# A nanobody against a nicotinamide N-methyltransferase-like protein

Our target was a nicotinamide N-methyltransferase-like protein from Ptychodera flava.

Target sequence: MATLYSGDAYNSVFDIKAYLHEHFHNNDKYTLEIAQCQFDMIQQTLSKNNFTGPRLLEIGGGPNLGNAIQVCTQFPEIVFSDYSESCRRSVEKWVENTPDAIDWSRSIQRVCDLEGKGTTWEDRQALLRRSIKEIIHCDLLKSNPLEPKVYEPFDAIMTSYCVETASPDKDSFKESMKNIIKLLKPGGILIMVNTLNASRYLAGQAPFFSLPVDEPFIREAVVEAGCSVVSATVWRVAEDDEDADHADMEAAVTNGDGVLFLTAIKQ

Starting nanobody, numbered sequentially: DVQLQASGGGSVQAGGSLRLSCVASQNVFSRYFAGWYRQVPGSQRERVALIYLDEIEYAGSVEGRFTISRDNAKNSIYLQMNNLKPEDSAVYYCRAVFMQPYWGQGTQVTVSS

A model of the two together, with the target as the first chain:
């Protein structure tokens, strides 16, 4: 396949269950290490910052509730957004508790266990369901990514594995970042996670586009958008770990070589 | 910033035992991932023992002889090495994951025949 999927293909060829299993809901050591790093970064952010309000925007959440499970303790007014109608419908089914909703109970239990506060997964599920106030379309290529809706600026913005998959080139990445940061209050926090140096990823057998970006470029884009970087940490493949290597590079779900975990504050 | 300090290496005759310790500057070993690696000069580091989730894995060459353990109250992990062989001689490194991977500086184990 010489052609990578992007844009509207997310509504037709994107296999939500395969995506969630292959990238998040499996016992691969790299998947679990990345998840641990992401959990730790978000918890560190939540514990160290004085937030002035309850409103968080998640941009490009896809079908993945993992971030929302964690951030809803600080931000119980969540607007969840994604380009794909099928991904938004997957989240809606879960919020509505329909019989065909994806089961998130194990992921919720894992977050509660890692927090170590004795919260039951059922209580966290209830909190998350009442915290997701809206599930809306977003298009990062628009000057208002949430058009036609207009919102008061948010206290926080969360985006993971999104801007690099939605941006056809580096100029578009920078423009999308500027437009995203317009949605954030001065003094508000950006929580961002990106795959480093990936040109594609797989969902099932379907290859999807990613823009190869590195940490210096991402930091530059965030600063040019009007933020100061508070924290930036990188997970990378451990070259000396024989069992951490994927046995088949061509079957690997991403061809990226790391993940950047970044927090920033809008100036 | 997390600092890991490995210790407990030394020289021992084949068949002997050593216990390695790794102390962290913060509580990072309560997470899922902790492990020990070793490196002989001129070779790649190899994984010796790993705790992840509810599982423990050992390299085949050390299984049954080495035991990894964790003491979260002391911010420490340990490697009990029994029935040591000359091929176990290496610099041993501990590793933890908290927001990113961290490595200890290593401790030398030398096993004489």
């Amino acid at each position: 396949m010489a052609t990578l999927y992007s844009g509207d293909a997310y509504n037709s060829v994107f296999d939500i269950k395969a995506y969630l299993h292959e990238h998040f809901h499996n016992n691969d050591k790299y998947t679990l290490e990345i998840a641990q790093c992401q959990f730790d970064m978000i918890q560190q952010t939540l514990s160290k910052n004085n937030f002035t309000g309850p409103r968080l925007l998640e941009i490009g959440g896809g079908p993945n509730l993992g971030n929302a499970i964690q951030v809803c303790t600080q931000f119980p007014e969540i607007v969840f957004s994604d380009y794909s109608e099928s991904c938004r419908r997957s989240v809606e089914k879960w919020v509505e508790n329909t019989p065909d909703a994806i089961d998130w109970s194990r992921s919720i239990q894992r977050v509660c266990d890692l927090e170590g506060k004795g919260t039951t997964w059922e209580d966290r599920q209830a909190l998350l369901r009442r915290s997701i106030k809206e599930i809306i379309h977003c298009d990062l290529l628009k000057s208002n990514p949430l058009e036609p809706k207009v919102y008061e600026p948010f206290d926080a913005i969360m985006t993971s594995y999104c801007v690099e998959t939605a941006s056809p080139d580096k100029d578009s990445f920078k423009e999308s970042m500027k437009n995203i940061i317009k949605l954030l209050k001065p003094g508000g926090i950006l929580i961002m996670v990106n795959t480093l140096n990936a040109s594609r990823y797989l969902a099932g057998q379907a290859p999807f586009f990613s823009l190869p970006v590195d940490e210096p470029f991402i930091r530059e884009a965030v600063v040019e958008a009007g933020c100061s970087v508070v924290s930036a940490t990188v997970w990378r493949v451990a070259e000396d770990d024989e069992d951490a290597d994927h046995a088949d590079m061509e079957a690997a779900v991403t061809n990226g070589d790391g993940v950047l975990f970044l927090t920033a504050i809008k100036q | 910033d997390v600092q890991l300090q490995a210790s407990g290496g030394g020289s021992v005759q084949a068949g002997g035992s050593l216990r390695l310790s790794c102390v962290a500057s913060q509580n990072v070993f309560s997470r899922y991932f902790a492990g020990w690696y070793r490196q002989v000069p001129g070779s790649q580091r190899e994984r010796v023992a790993l705790i992840y989730l509810d599982e423990i894995e050992y390299a085949g060459s050390v299984e049954g002889r080495f035991t990894i353990s964790r003491d979260n109250a002391k911010n420490s992990i340990y490697l009990q090495m029994n029935n040591l062989k000359p091929e176990d001689s290496a610099v041993y490194y501990c590793r933890a994951v908290f927001m990113q991977p961290y490595w200890g500086q290593g401790t030398q184990v030398t096993v004489s025949s």

Every structure, and every gain, loss or tie in binding, was computed rather than measured.

## Lysine in place of Arg95

We began with lysine in place of Arg95, a CDR3 residue that formed a salt bridge with the target's Glu33. If this substitution were made, the prediction ran, binding would probably be badly compromised. No reliable pose emerged, so positive charge alone apparently was not enough. The starting design remained the reference, our best so far.

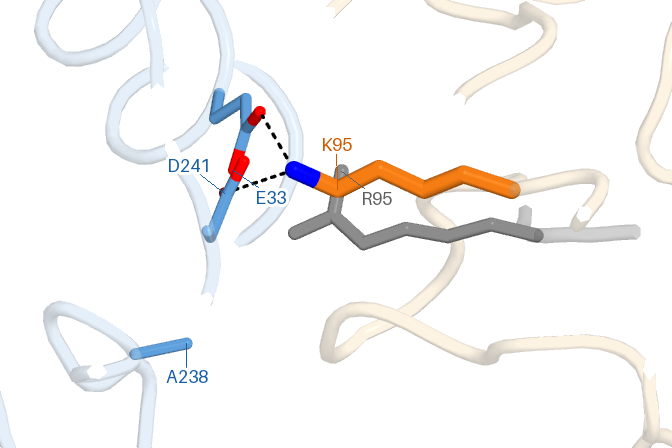
Lysine in place of Arg95 near target Glu33, with the old side chain gray, the new one orange and target residues blue. Throughout, dashed lines are the polar contacts of just the one model drawn; the text goes by what most predictions agree on, which may be fewer bonds.

## Glutamate in place of Phe33, arginine in place of Phe98

Next came glutamate for Phe33 in CDR1, which lay against target Leu32, Glu33 and Gln36, and arginine for Phe98 in CDR3, which touched target Asp40. From what the model said, the pair likely diminished binding severely. The variant could not be placed with confidence. Repulsion from target Glu33 was plausible, but we couldn't separate the substitutions.

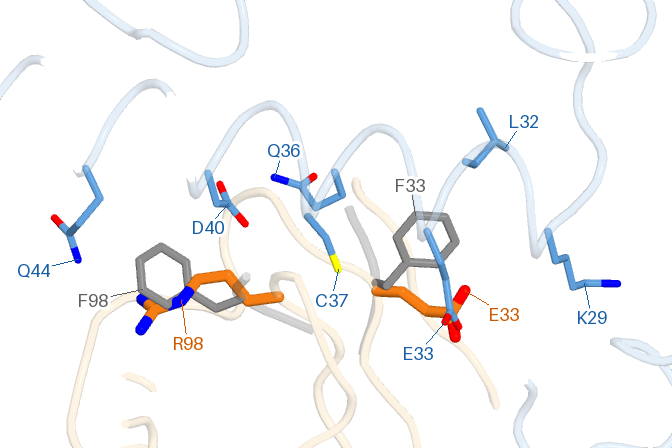
Glutamate at 33 and arginine at 98, overlaid on the earlier pose near target Glu33 and Asp40.

## Leucine in place of Tyr52

In CDR2, Tyr52 rested on target Lys29 and Leu32. With leucine there, binding was expected to increase greatly, and this variant became the reference.

Leucine kept both partners while CDR1 rearranged. The binder's Tyr32 gained packing against Ala35 and Gln36, and its Phe33 traded Leu32 and Gln36 for Lys29. Perhaps the smaller side chain let the loops settle better against the helix.

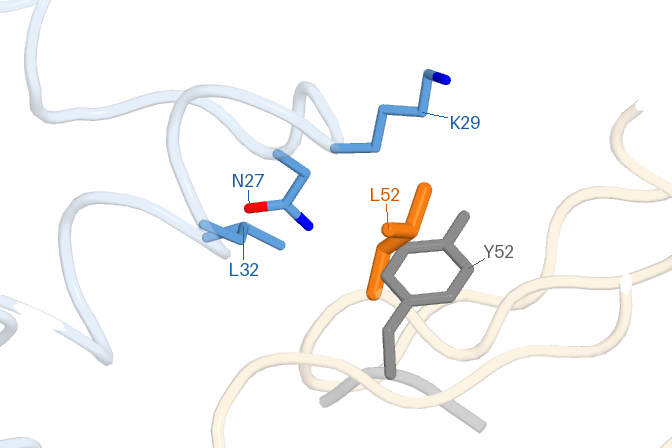
Leucine in place of Tyr52, with target Asn27, Lys29 and Leu32.

## Lysine in place of Arg95

On this background we tried lysine in place of Arg95, still paired with target Glu33. The predicted result was a loss of binding. Lysine kept the salt bridge, while the binder's Arg47 lost contact with Lys29. Arginine's longer reach and broader hydrogen bonding may have held the pose better, so it stayed.

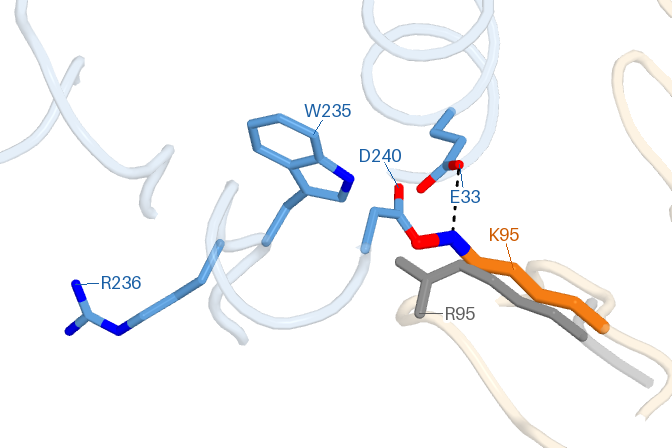
Lysine in place of Arg95, with target Glu33, Trp235, Arg236 and Asp240.

## Isoleucine in place of Phe33

The binder's Phe33 now touched target Lys29 and Glu33. Given isoleucine there, predicted binding rose, and we carried it forward. Isoleucine kept those contacts and added target Leu32, suggesting that a compact, branched side chain fitted this stretch of helix better than a ring.

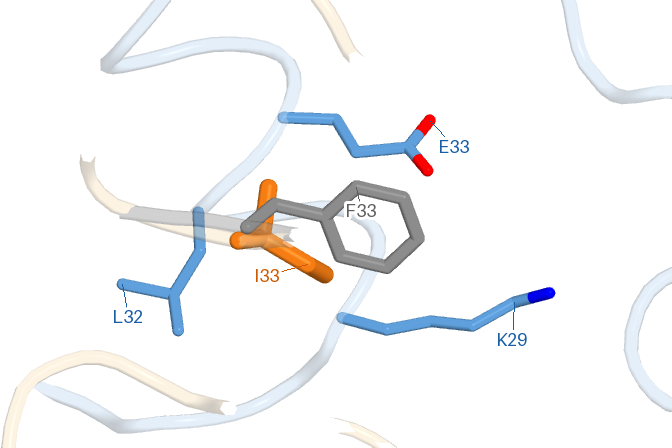
Isoleucine in place of Phe33, with target Lys29, Leu32 and Glu33.

## Tyrosine in place of Glu55

Glu55, in CDR2, made a hydrogen bond to the target's Asn27. Relative to the reference, tyrosine in its place seemed to strongly disfavor complex formation in the model. There was no dependable pose to inspect, though a bulky ring might well have failed to reproduce that polar contact.

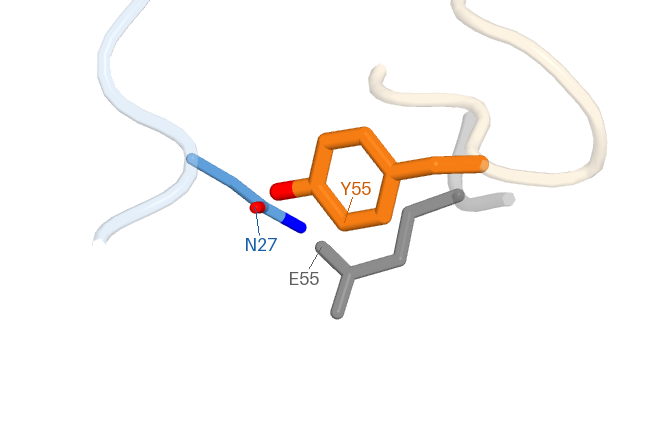
Tyrosine in place of Glu55, overlaid on the earlier pose beside target Asn27.

## Threonine in place of Ile33

Back in CDR1, Ile33 sat against target Lys29, Leu32 and Glu33. If threonine replaced it, computed binding would probably be about the same. Threonine held Leu32 and Glu33 but let go of Lys29. Both side chains branch close to the backbone, so shape may have mattered more than hydrophobicity. The reference kept isoleucine.

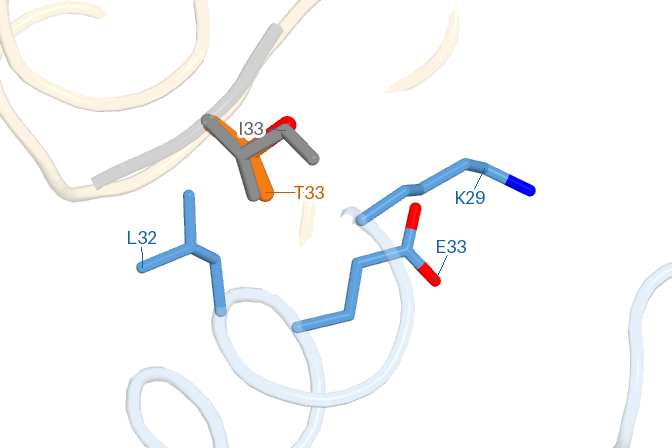
Threonine in place of Ile33, with target Lys29, Leu32 and Glu33.

## Isoleucine in place of Asp54

Asp54, in CDR2, only grazed target Asn27. According to the model, isoleucine there likely diminished binding sharply. It found no lasting partner, and the binder's Tyr32 lost Leu32, Ala35 and its backbone hydrogen bond to Gln36. The local contacts didn't explain so large a drop. Aspartate may have supported the loop's shape.

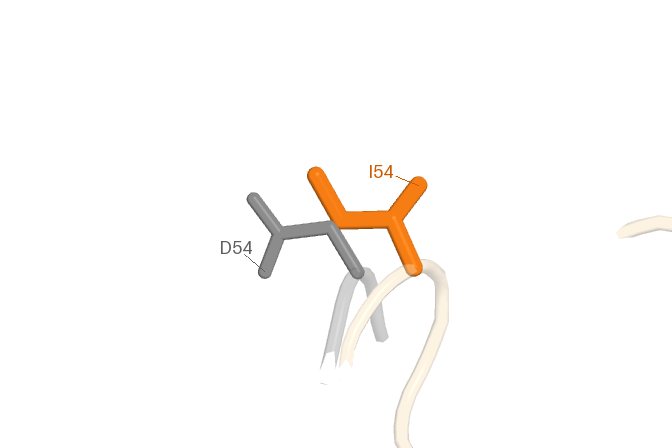
Isoleucine in place of Asp54, with the old binder overlaid on the new pose and no target residue close enough to draw.

## Glutamate in place of Arg31, phenylalanine in place of Tyr32

This trial put glutamate at 31 and phenylalanine at 32, both in CDR1. Arg31 had touched target Gln36 and formed a salt bridge with Asp40. Tyr32 had contacted target Leu32, Ala35, Gln36 and Leu114, its backbone hydrogen-bonded to Gln36. Binding was expected to fall far below the reference.

Glutamate merely brushed Gln36, Asp113 and Leu114, and phenylalanine kept only its packing against Gln36. Reversing the charge near Asp40 was a natural suspect, though neither substitution was tested alone.

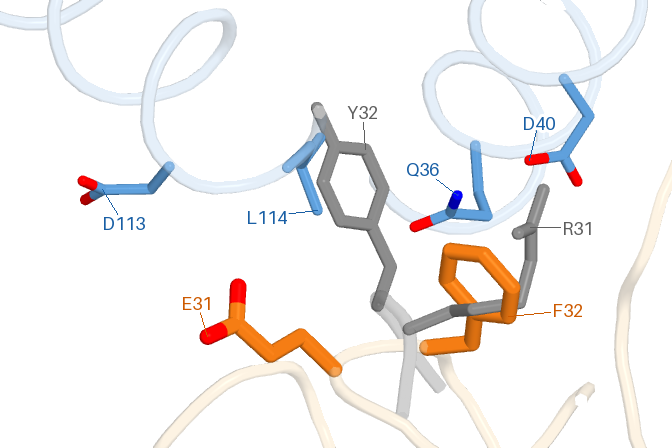
Glutamate at 31 and phenylalanine at 32 near target Gln36 and Asp40, with the old binder overlaid on the new pose.

## Threonine in place of Arg31, glycine in place of Leu50

Here threonine replaced Arg31, the partner of target Gln36 and Asp40, and glycine replaced Leu50, which leaned on target Lys29 from CDR2. Were the binder to take on both, the predicted result would be a heavy loss of binding. Threonine touched Gln36 but gave up the salt bridge, and glycine made no consistent contact. Either loss could have been responsible.

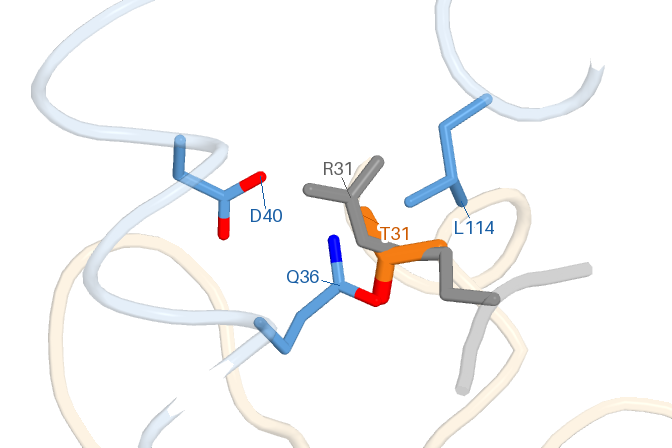
Threonine in place of Arg31, with target Gln36, Asp40 and Leu114.

## Aspartate in place of Leu50

Then we put aspartate alone in place of Leu50, against target Lys29. Predicted binding dropped steeply. Aspartate did form a salt bridge with Lys29, but the binder's Arg31 lost Gln36 and Asp40. Lysine has a long hydrocarbon stem, and covering it may have been worth more than pairing with its charge.

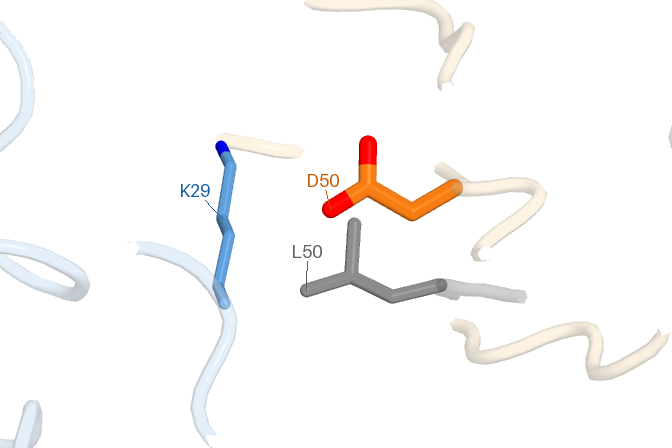
Aspartate in place of Leu50, with target Lys29.

## Glutamate in place of Tyr32, isoleucine in place of Val97

Glutamate replaced Tyr32, which spanned target Leu32, Ala35, Gln36 and Leu114, and isoleucine replaced Val97, a CDR3 residue touching target Glu33 and Gln36. In the model, the pair seemed to disfavor complex formation markedly. No trustworthy pose resulted. A charge on that largely nonpolar patch, or crowding at 97, could have been the cause.

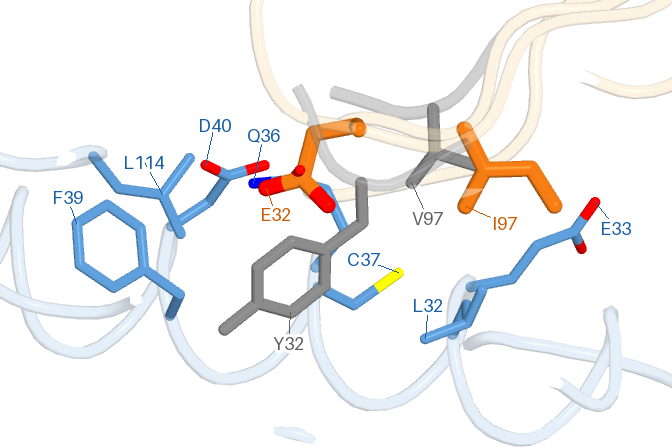
Glutamate at 32 and isoleucine at 97, overlaid on the earlier pose near target Leu32, Gln36 and Leu114.

## Asparagine in place of Phe98

Phe98 lay against the target's Asp40. If asparagine took its place, the calculation indicated, binding would probably be improved, and this became the reference. Asparagine hardly reached Asp40, so no new contact explained the gain. A small polar residue may simply have suited the acidic surroundings better.

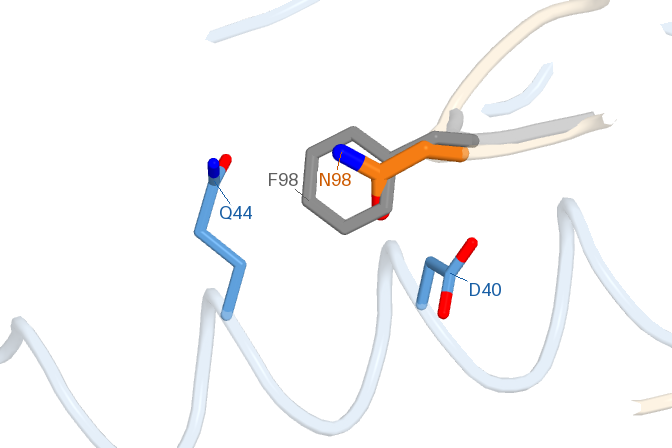
Asparagine in place of Phe98, with target Asp40 and Gln44.

## Glycine in place of Met99

Next door, Met99 nestled against target Asp40, Met41 and Gln44, with a backbone hydrogen bond to Asp40. From what the model said, glycine there likely diminished binding. The hydrogen bond survived but the packing vanished, suggesting that the side chain itself contributed. Methionine stayed.

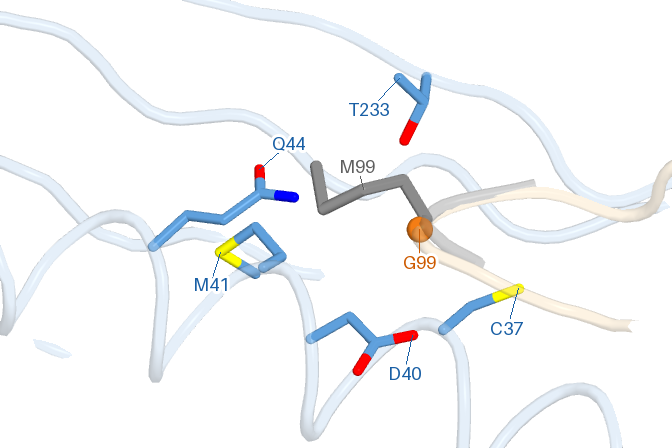
Glycine in place of Met99, with target Asp40, Met41 and Gln44.

## Leucine in place of Tyr32, aspartate in place of Glu57

Leucine replaced Tyr32, then touching target Leu32, Ala35, Gln36, Arg110 and Leu114, and aspartate replaced Glu57, a CDR2 residue with no stable partner. Binding was expected to increase relative to the reference, and both were carried forward.

Leucine kept the backbone hydrogen bond to Gln36 and all the packing except with target Leu32, while aspartate remained unengaged. An aliphatic side chain may have fitted the patch better, but neither substitution could be credited alone.

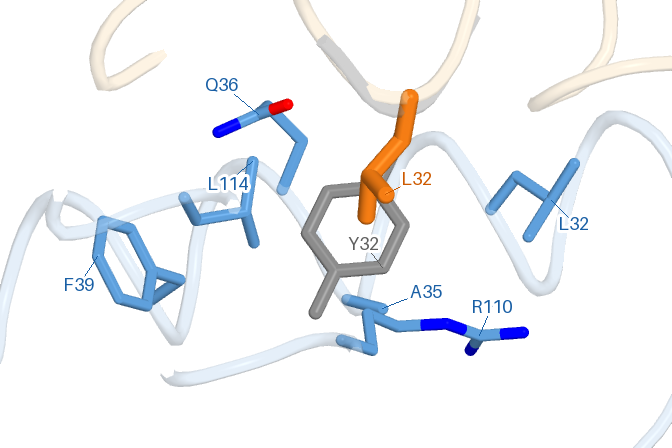
Leucine in place of Tyr32, with target Ala35, Gln36, Arg110 and Leu114.

## Glycine in place of Leu32, isoleucine in place of Val97

Glycine replaced the binder's Leu32, seated against target Ala35, Gln36, Arg110 and Leu114, and isoleucine replaced Val97, against target Glu33, Gln36 and Cys37. The predicted result was a large loss of binding, without a credible pose. Glycine presumably left the patch uncovered, but isoleucine at 97 had appeared in another steep decline and could also have been at fault.

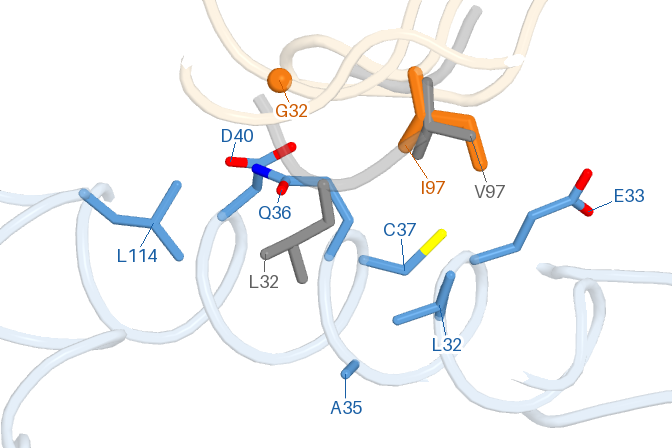
Glycine at 32 and isoleucine at 97, with target Glu33, Gln36, Cys37 and Leu114.

## What this target wanted from a binder

The best design carried Leu32, Ile33, Leu52, Asp57 and Asn98. It had a confidently modelled interface and was predicted to bind far better than the start.

Final sequence: DVQLQASGGGSVQAGGSLRLSCVASQNVFSRLIAGWYRQVPGSQRERVALILLDEIDYAGSVEGRFTISRDNAKNSIYLQMNNLKPEDSAVYYCRAVNMQPYWGQGTQVTVSS

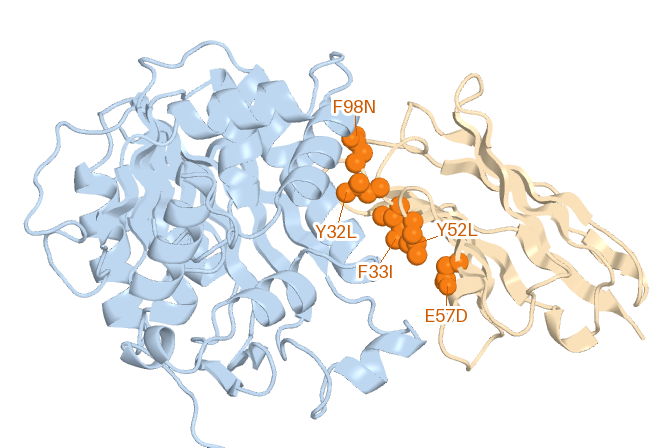
The final complex, target pale blue and binder pale orange, with side chains that differ from the start as orange spheres.

The predictions favored compact aliphatic side chains along the target helix running from Lys29 to Gln44. That meant leucine at binder positions 50 and 52, near Lys29 and Leu32, and isoleucine or threonine at 33. Leucine at 32, reaching toward Leu114, did well in combination with aspartate at 57. They also favored methionine at 99 against Met41, and small, polar asparagine at 98.

Around that packing, they favored keeping Arg95 for target Glu33, Glu55 for Asn27, and Asp54 despite its slight contact. Arg31, paired with Asp40, and Val97 looked worth retaining, though they were only changed alongside other residues. Framework contacts with target Asp240 to Glu242 went untested.

The things to avoid, by these predictions, were lysine at 95, tyrosine at 55, isoleucine at 54, glycine or acidic residues at packing positions, and reliance on a new salt bridge at the expense of hydrophobic contact.